A glutamate sits in a loop of the phage head-tail adaptor from an uncultured Clostridium sp., a charged residue at a site otherwise rich in hydrophobic side chains. That site was the target for a nanobody, altered one mutant at a time. All structures and outcomes here were predicted by computer, and none was measured.

Target sequence: MFLDKVLYFLTEYTEQNRIGNNIKKYSKRKVFCSEKSVGQNQFYQAQMIGLEPAYVLVIRPFEYKNERLVEYNGIMFKILKVFKKSSTELEITLEAVKIGE

Starting nanobody: DVQLVESGGGLVQPGGSLRLSCAASGRTSSTSLMGWFRQAPGKEREFVVAITRNGYVLDAVSLEGRFTISRDNAKNTVYLQINSLRPEDTAVYYCASGNRSPGFFYNGERAFAYWGQGTLVTVSS

The glutamate, target Glu52, initially met the nanobody's Tyr56, Arg100 and Phe105. The binding loop CDR2 formed backbone hydrogen bonds with target Met76, Val97 and Ile99, while CDR3 reached toward target Phe43. Each mutant was built on, and compared with, the best design so far, called the baseline.

The first mutant was Pro102→Arg + Phe112→Tyr, both in CDR3. Pro102 rested against target Phe43 and Tyr44, while Phe112 had no lasting contact. The result was a large predicted loss. The complex could not be modelled reliably, so no contacts explained it.

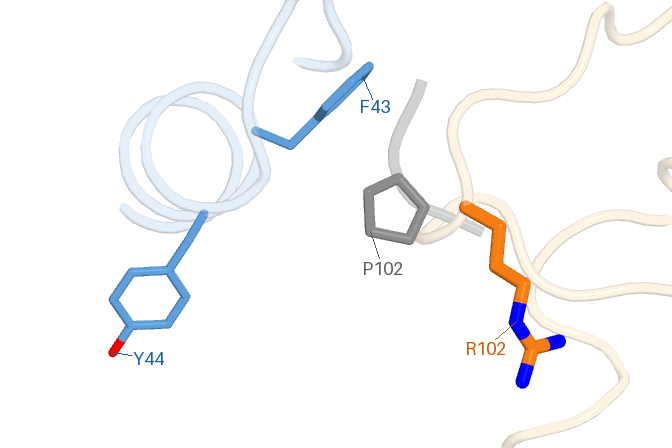
Pro102→Arg near target Phe43 and Tyr44, with the old side chain gray, the new one orange and target residues blue. Here and below, any dashes link polar atoms that lie close in one sampled model; a bond that most other predictions lack is treated as absent in the text.

Gly103→Leu + Phe105→Tyr also altered CDR3, where Gly103 grazed target Phe43 and Ala54, and Phe105 lay against target Glu52 and Ala54. This mutant scored above the baseline and replaced it. Tyr105 now met target Phe43, Leu103 found no stable partner, and the nanobody's Pro102 and Asn107 lost contacts. Leucine may have stiffened the loop, but neither replacement was tested alone.

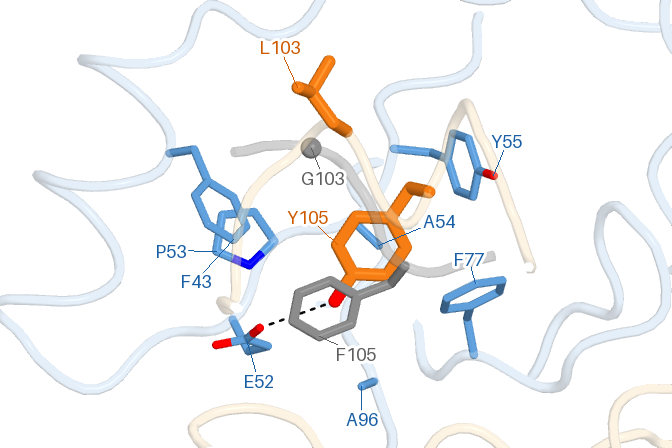
Gly103→Leu + Phe105→Tyr with target Phe43, Glu52, Ala54 and Tyr55.

In CDR2, Val57→Ala + Asp59→Ile changed residues whose backbones bonded to target Val97 and Met76, respectively; Val57 also touched target Ile99. The pair was computed to be favorable and was carried forward. Those contacts survived, and the nanobody's Glu64 and Asn107 settled against target Met76 and Ile75. Removing a charge from largely hydrophobic surroundings may have helped, though the alanine could also have contributed.

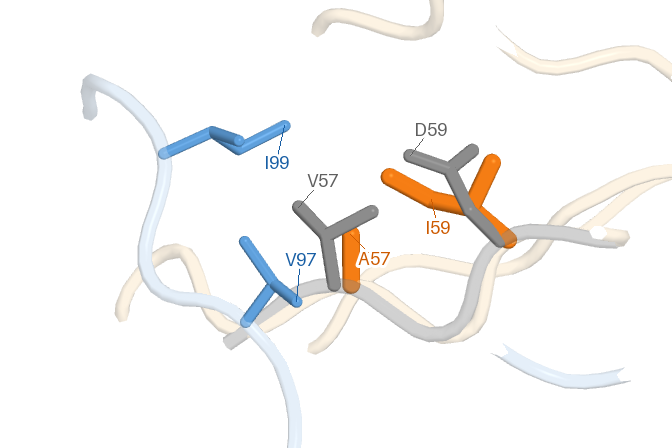
Val57→Ala + Asp59→Ile beside target Val97 and Ile99.

Next came Gly55→Trp + Ile59→Tyr, at CDR2 positions with backbone bonds to target Ile99 and Met76. It was expected to reduce affinity and was dropped. Both bonds remained, Trp55 leaned on target Lys98 and Ile99, and Tyr59 reached target Val97. Despite the added contact, the rings may have fitted poorly beside the paired backbones.

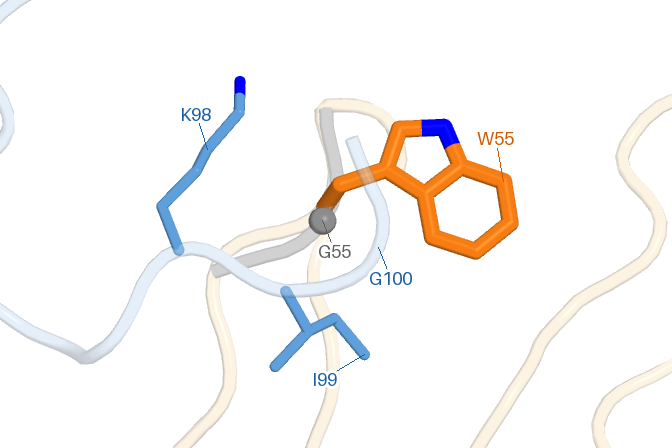
Gly55→Trp beside target Lys98, Ile99 and Gly100.

Tyr105→Trp + Asn107→Ser replaced CDR3 residues that, in this baseline, touched target Ala54 and Ile75, respectively. The prediction hardly moved, and the baseline stayed. Trp105 covered target Pro53 and Ala54, while Ser107 lost touch with the target. The effects may have cancelled, or both may have been small.

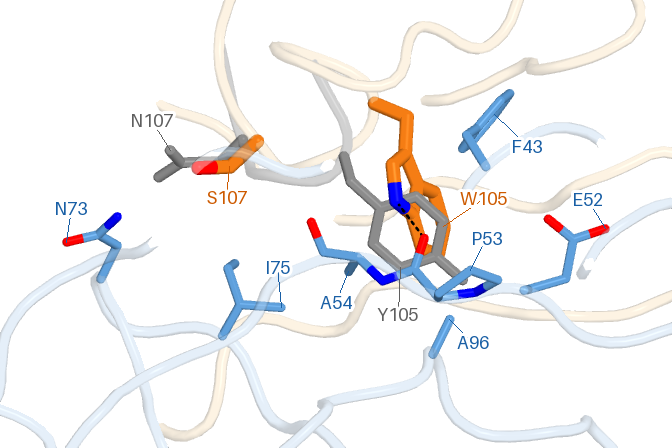
Tyr105→Trp + Asn107→Ser with target Pro53, Ala54 and Ile75.

Asn107→Gly removed the side chain resting on target Ile75. It scored about level with the baseline and was not adopted. Glycine only brushed that isoleucine, suggesting that the contact contributed little.

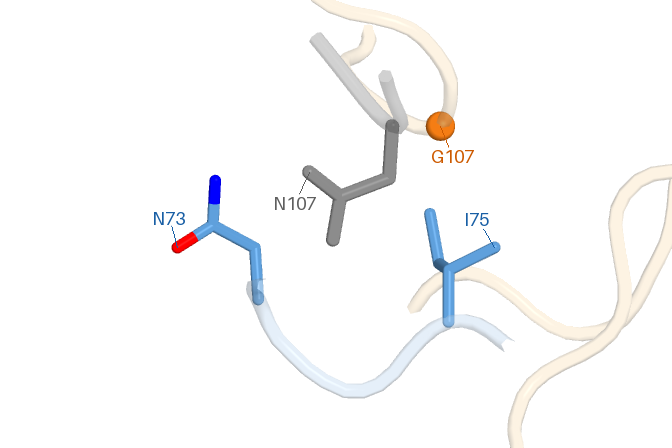
Asn107→Gly near target Asn73 and Ile75.

Tyr56→Val changed a CDR2 residue that lay against target Glu52, Glu95, Ala96 and Lys98 and hydrogen-bonded to the backbone of target Gly50. A large predicted loss ruled it out. Valine kept the other contacts but lost Glu95 and Gly50, and the nanobody's Asn54 lost a backbone bond to target Lys98. A short, branched side chain probably could not fill the ring's space.

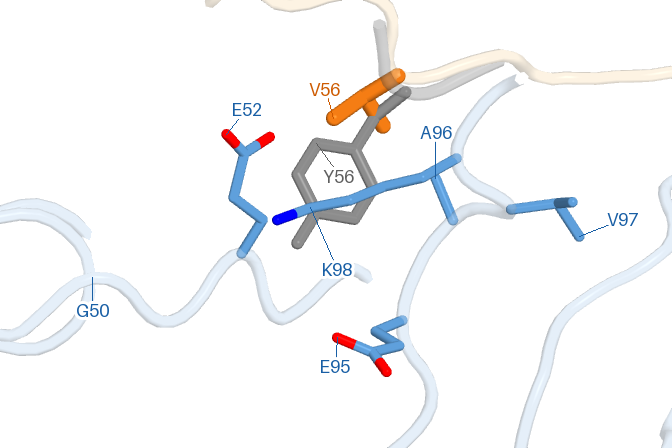
Tyr56→Val among target Gly50, Glu52, Glu95 and Lys98.

Gly55→Ile + Tyr56→Asn replaced the same tyrosine along with its neighbor, the backbone partner of target Ile99. The mutant scored far below the baseline and was discarded. Ile55 kept its bond, and Asn56 hydrogen-bonded to target Glu52, as did the nanobody's Thr52 and Asn54. However, Asn56 nestled only against target Ala96, so new polar bonds apparently could not make up for the missing ring.

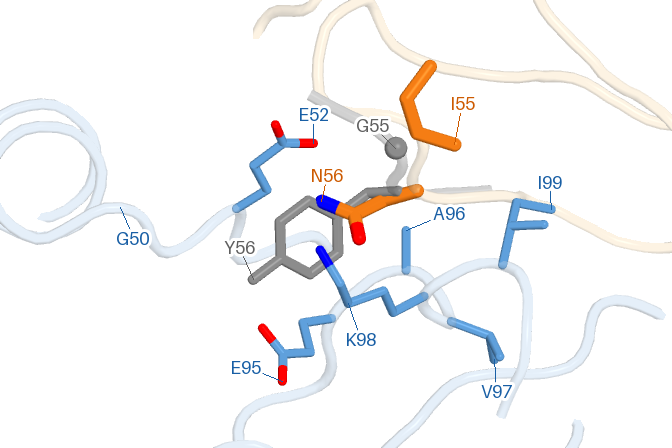
Gly55→Ile + Tyr56→Asn with target Glu52, Ala96 and Ile99.

Tyr56→Thr kept a hydroxyl group but removed the ring lying between target Glu52 and Lys98. It was computed to be strongly unfavorable, so tyrosine stayed. Threonine reached only target Ala96, again pointing to a need for size.

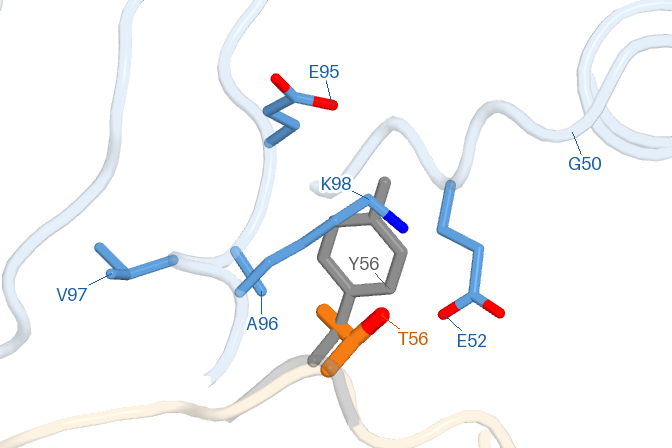
Tyr56→Thr among target Glu52, Ala96 and Lys98.

Tyr56→Trp + Tyr105→Asn exchanged that ring and the CDR3 ring on target Ala54. Predicted affinity was essentially unchanged, and the baseline held. Trp56 spread across target Glu52 and Glu95 through Lys98 without bonding to Gly50, while Asn105 met target Tyr55. A broad aromatic surface at position 56 seemed to matter more than the hydroxyl.

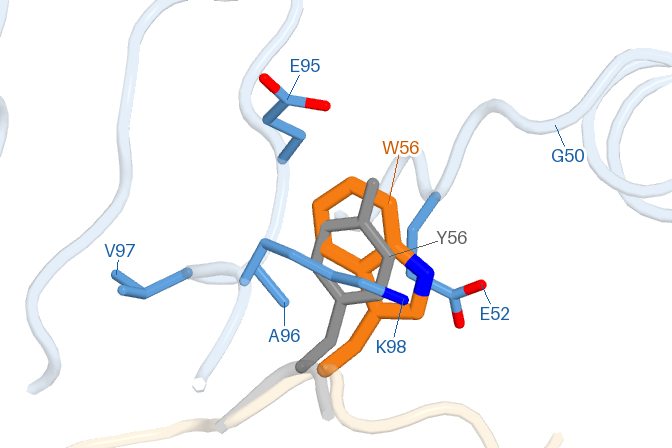
Tyr56→Trp with target Glu52, Glu95, Ala96, Val97 and Lys98.

Tyr106→Lys replaced a CDR3 ring that leaned on target Tyr55. It brought a predicted gain and became the baseline. Lysine had no persistent contact, but the nanobody shifted: Thr52 and Leu58 met target Leu51, and Leu103 met target Ala54. Tyr56 let go of target Gly50 and Glu95, and Arg100 lost its salt bridge to target Glu52. The benefit was probably indirect, arising from better hydrophobic contact in the new position.

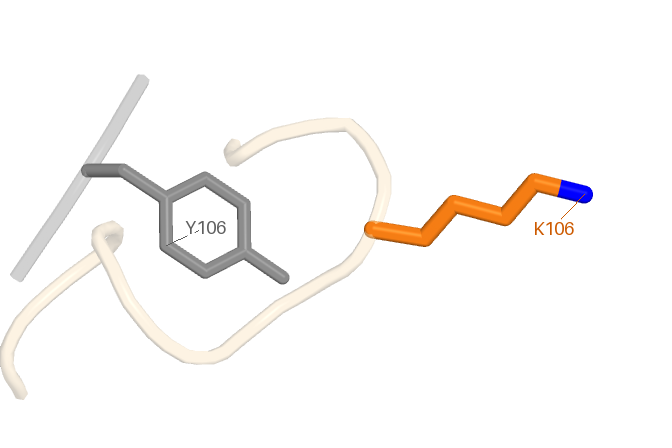
Tyr106→Lys, with the old nanobody overlaid on the new pose and no target residue near enough to draw.

Leu58→Phe + Arg100→Leu spanned CDR2 and CDR3. Leu58 sat against target Leu51, Ile75 and Phe77, while Arg100 now only skimmed target Ile49. The pair was expected to reduce affinity sharply and was rejected. Phe58 met target Phe77 and Ala96 in a shifted complex that lost the Leu51 contacts. The ring may have been too bulky, although its effect was not isolated.

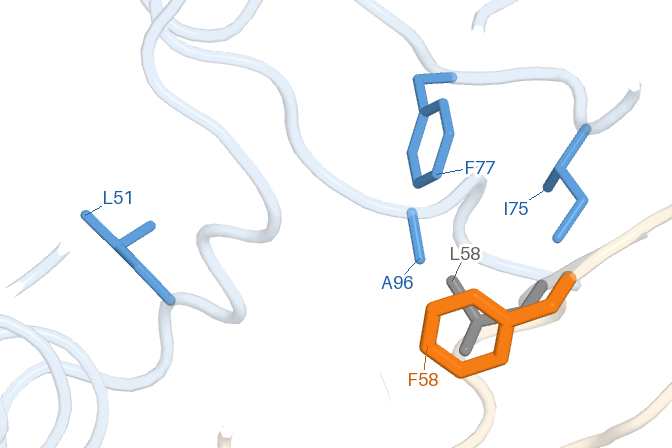
Leu58→Phe among target Leu51, Ile75, Phe77 and Ala96.

In Ser29→His + Asn99→Tyr, the CDR1 serine had no regular partner, and the CDR3 asparagine grazed target Ile49. This mutant scored below the baseline and was set aside. Neither new residue engaged the target, yet the nanobody moved. Tyr56 regained target Gly50 and Glu95, while Ile51 left target Ile99, and Thr52 and Leu58 left target Leu51. Trading hydrophobic contacts for polar ones seemed costly.

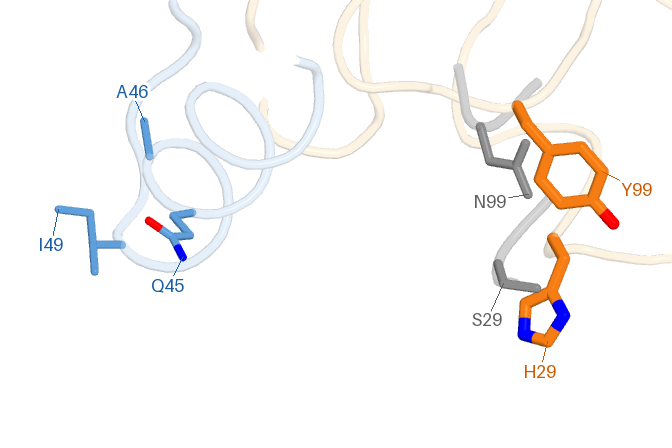
Ser29→His + Asn99→Tyr with target Gln45, Ala46 and Ile49.

Gly55→Ser + Phe104→Ile altered the backbone partner of target Ile99 and a CDR3 ring touching target Val38 and Tyr55. The computed effect was neutral, and neither was kept. Ser55 retained the bond and added contact with target Lys98, perhaps offsetting Ile104, which merely brushed target Ala46.

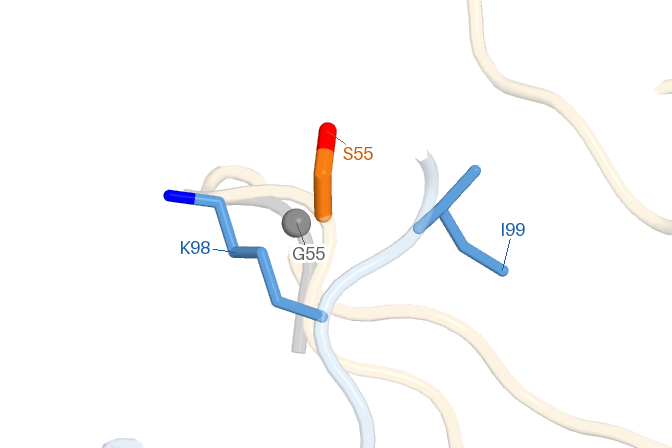
Gly55→Ser beside target Lys98 and Ile99.

Ile59→Leu moved a side-chain branch on the residue bonded to the backbone of target Met76. A predicted loss left isoleucine in place. Leucine kept the bond and touched target Val97, as tyrosine had. Isoleucine branches nearer the backbone than either, which may better support an extended chain.

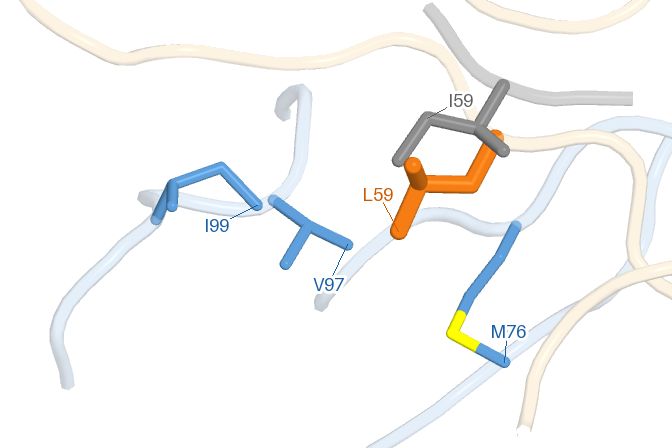
Ile59→Leu near target Met76, Val97 and Ile99.

Tyr56→Asn + Arg100→Ser replaced the tyrosine, now hydrogen-bonded to target Glu52 and lying on target Ala96 and Lys98, and the arginine near target Ile49. Computed to be highly unfavorable, it was dropped. Asn56 retained only the hydrogen bond, Ser100 had no lasting partner, and the nanobody slid away from target Leu51. The missing ring was again the likeliest cause.

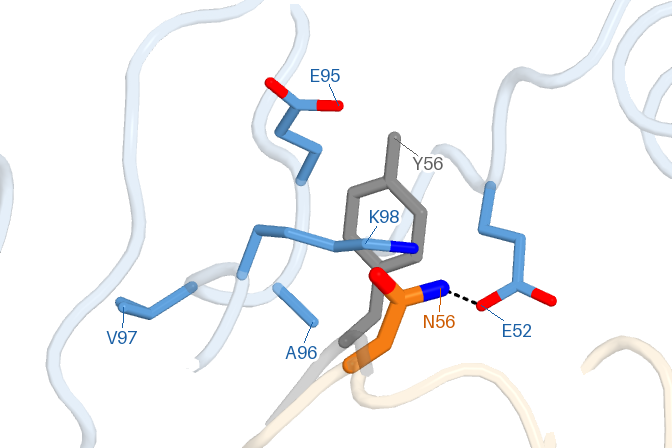
Tyr56→Asn among target Glu52, Ala96 and Lys98.

Thr52→Val + Ala57→Asp changed CDR2, where Thr52 touched target Leu51, and Ala57 bonded to target Val97 and touched target Ile99. It scored far below the baseline. Asp57 kept alanine's contacts, but the complex rearranged, with Val52 on target Glu52, Leu58 off target Leu51, and Leu103 losing its backbone bond to target Tyr55. A charge beside target Ile99 was plausibly costly, though valine may have shared the blame.

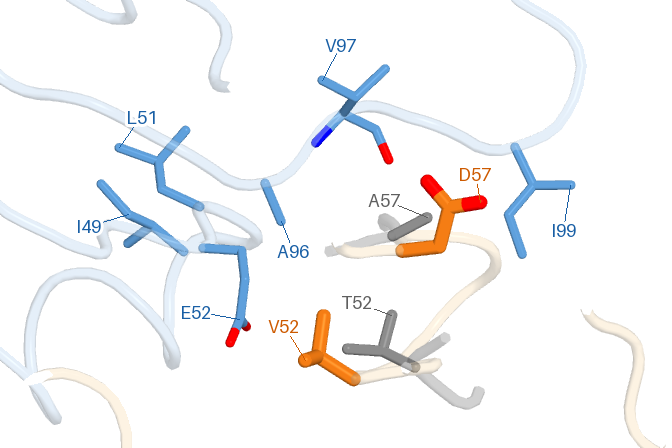
Thr52→Val + Ala57→Asp with target Leu51, Glu52, Val97 and Ile99.

The best design carried Val57→Ala + Asp59→Ile + Gly103→Leu + Phe105→Tyr + Tyr106→Lys. It showed a large predicted gain over the start, with a confidently modelled interface.

Final nanobody: DVQLVESGGGLVQPGGSLRLSCAASGRTSSTSLMGWFRQAPGKEREFVVAITRNGYALIAVSLEGRFTISRDNAKNTVYLQINSLRPEDTAVYYCASGNRSPLFYKNGERAFAYWGQGTLVTVSS

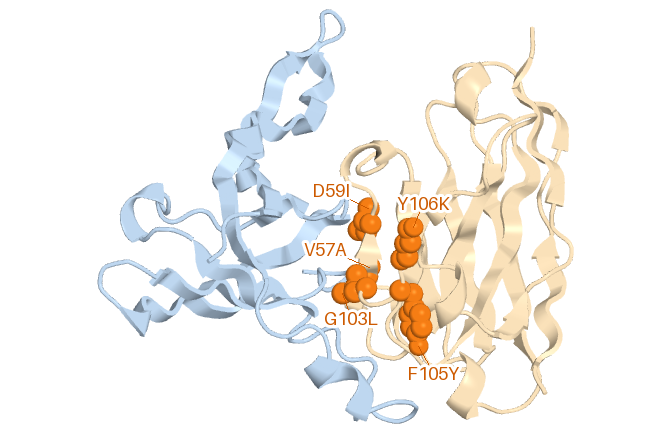
The final complex, with the target pale blue, the nanobody pale orange and side chains that differ from the start as orange spheres.

For this target, the predictions favored a binder whose backbone at positions 55, 57, 59 and 61 paired with target Ile99, Val97, Met76 and Gly74. Along that stretch they preferred a large aromatic at 56, against target Glu52, Ala96 and Lys98, and isoleucine at 59. The best design also had a small, uncharged residue at 57, leucine at 58 against target Leu51, Ile75 and Phe77, and leucine at 103 against target Ala54, Tyr55 and Phe77. From the framework, Phe47 and Val61 covered target Ile75, and Glu64 formed a salt bridge with target Lys24.

The predictions argued most clearly against shrinking binder position 56. With less certainty, since these replacements came in pairs, they also disfavored aspartate at 57, rings at 58 or 59, and changes that pulled the binder away from target Leu51.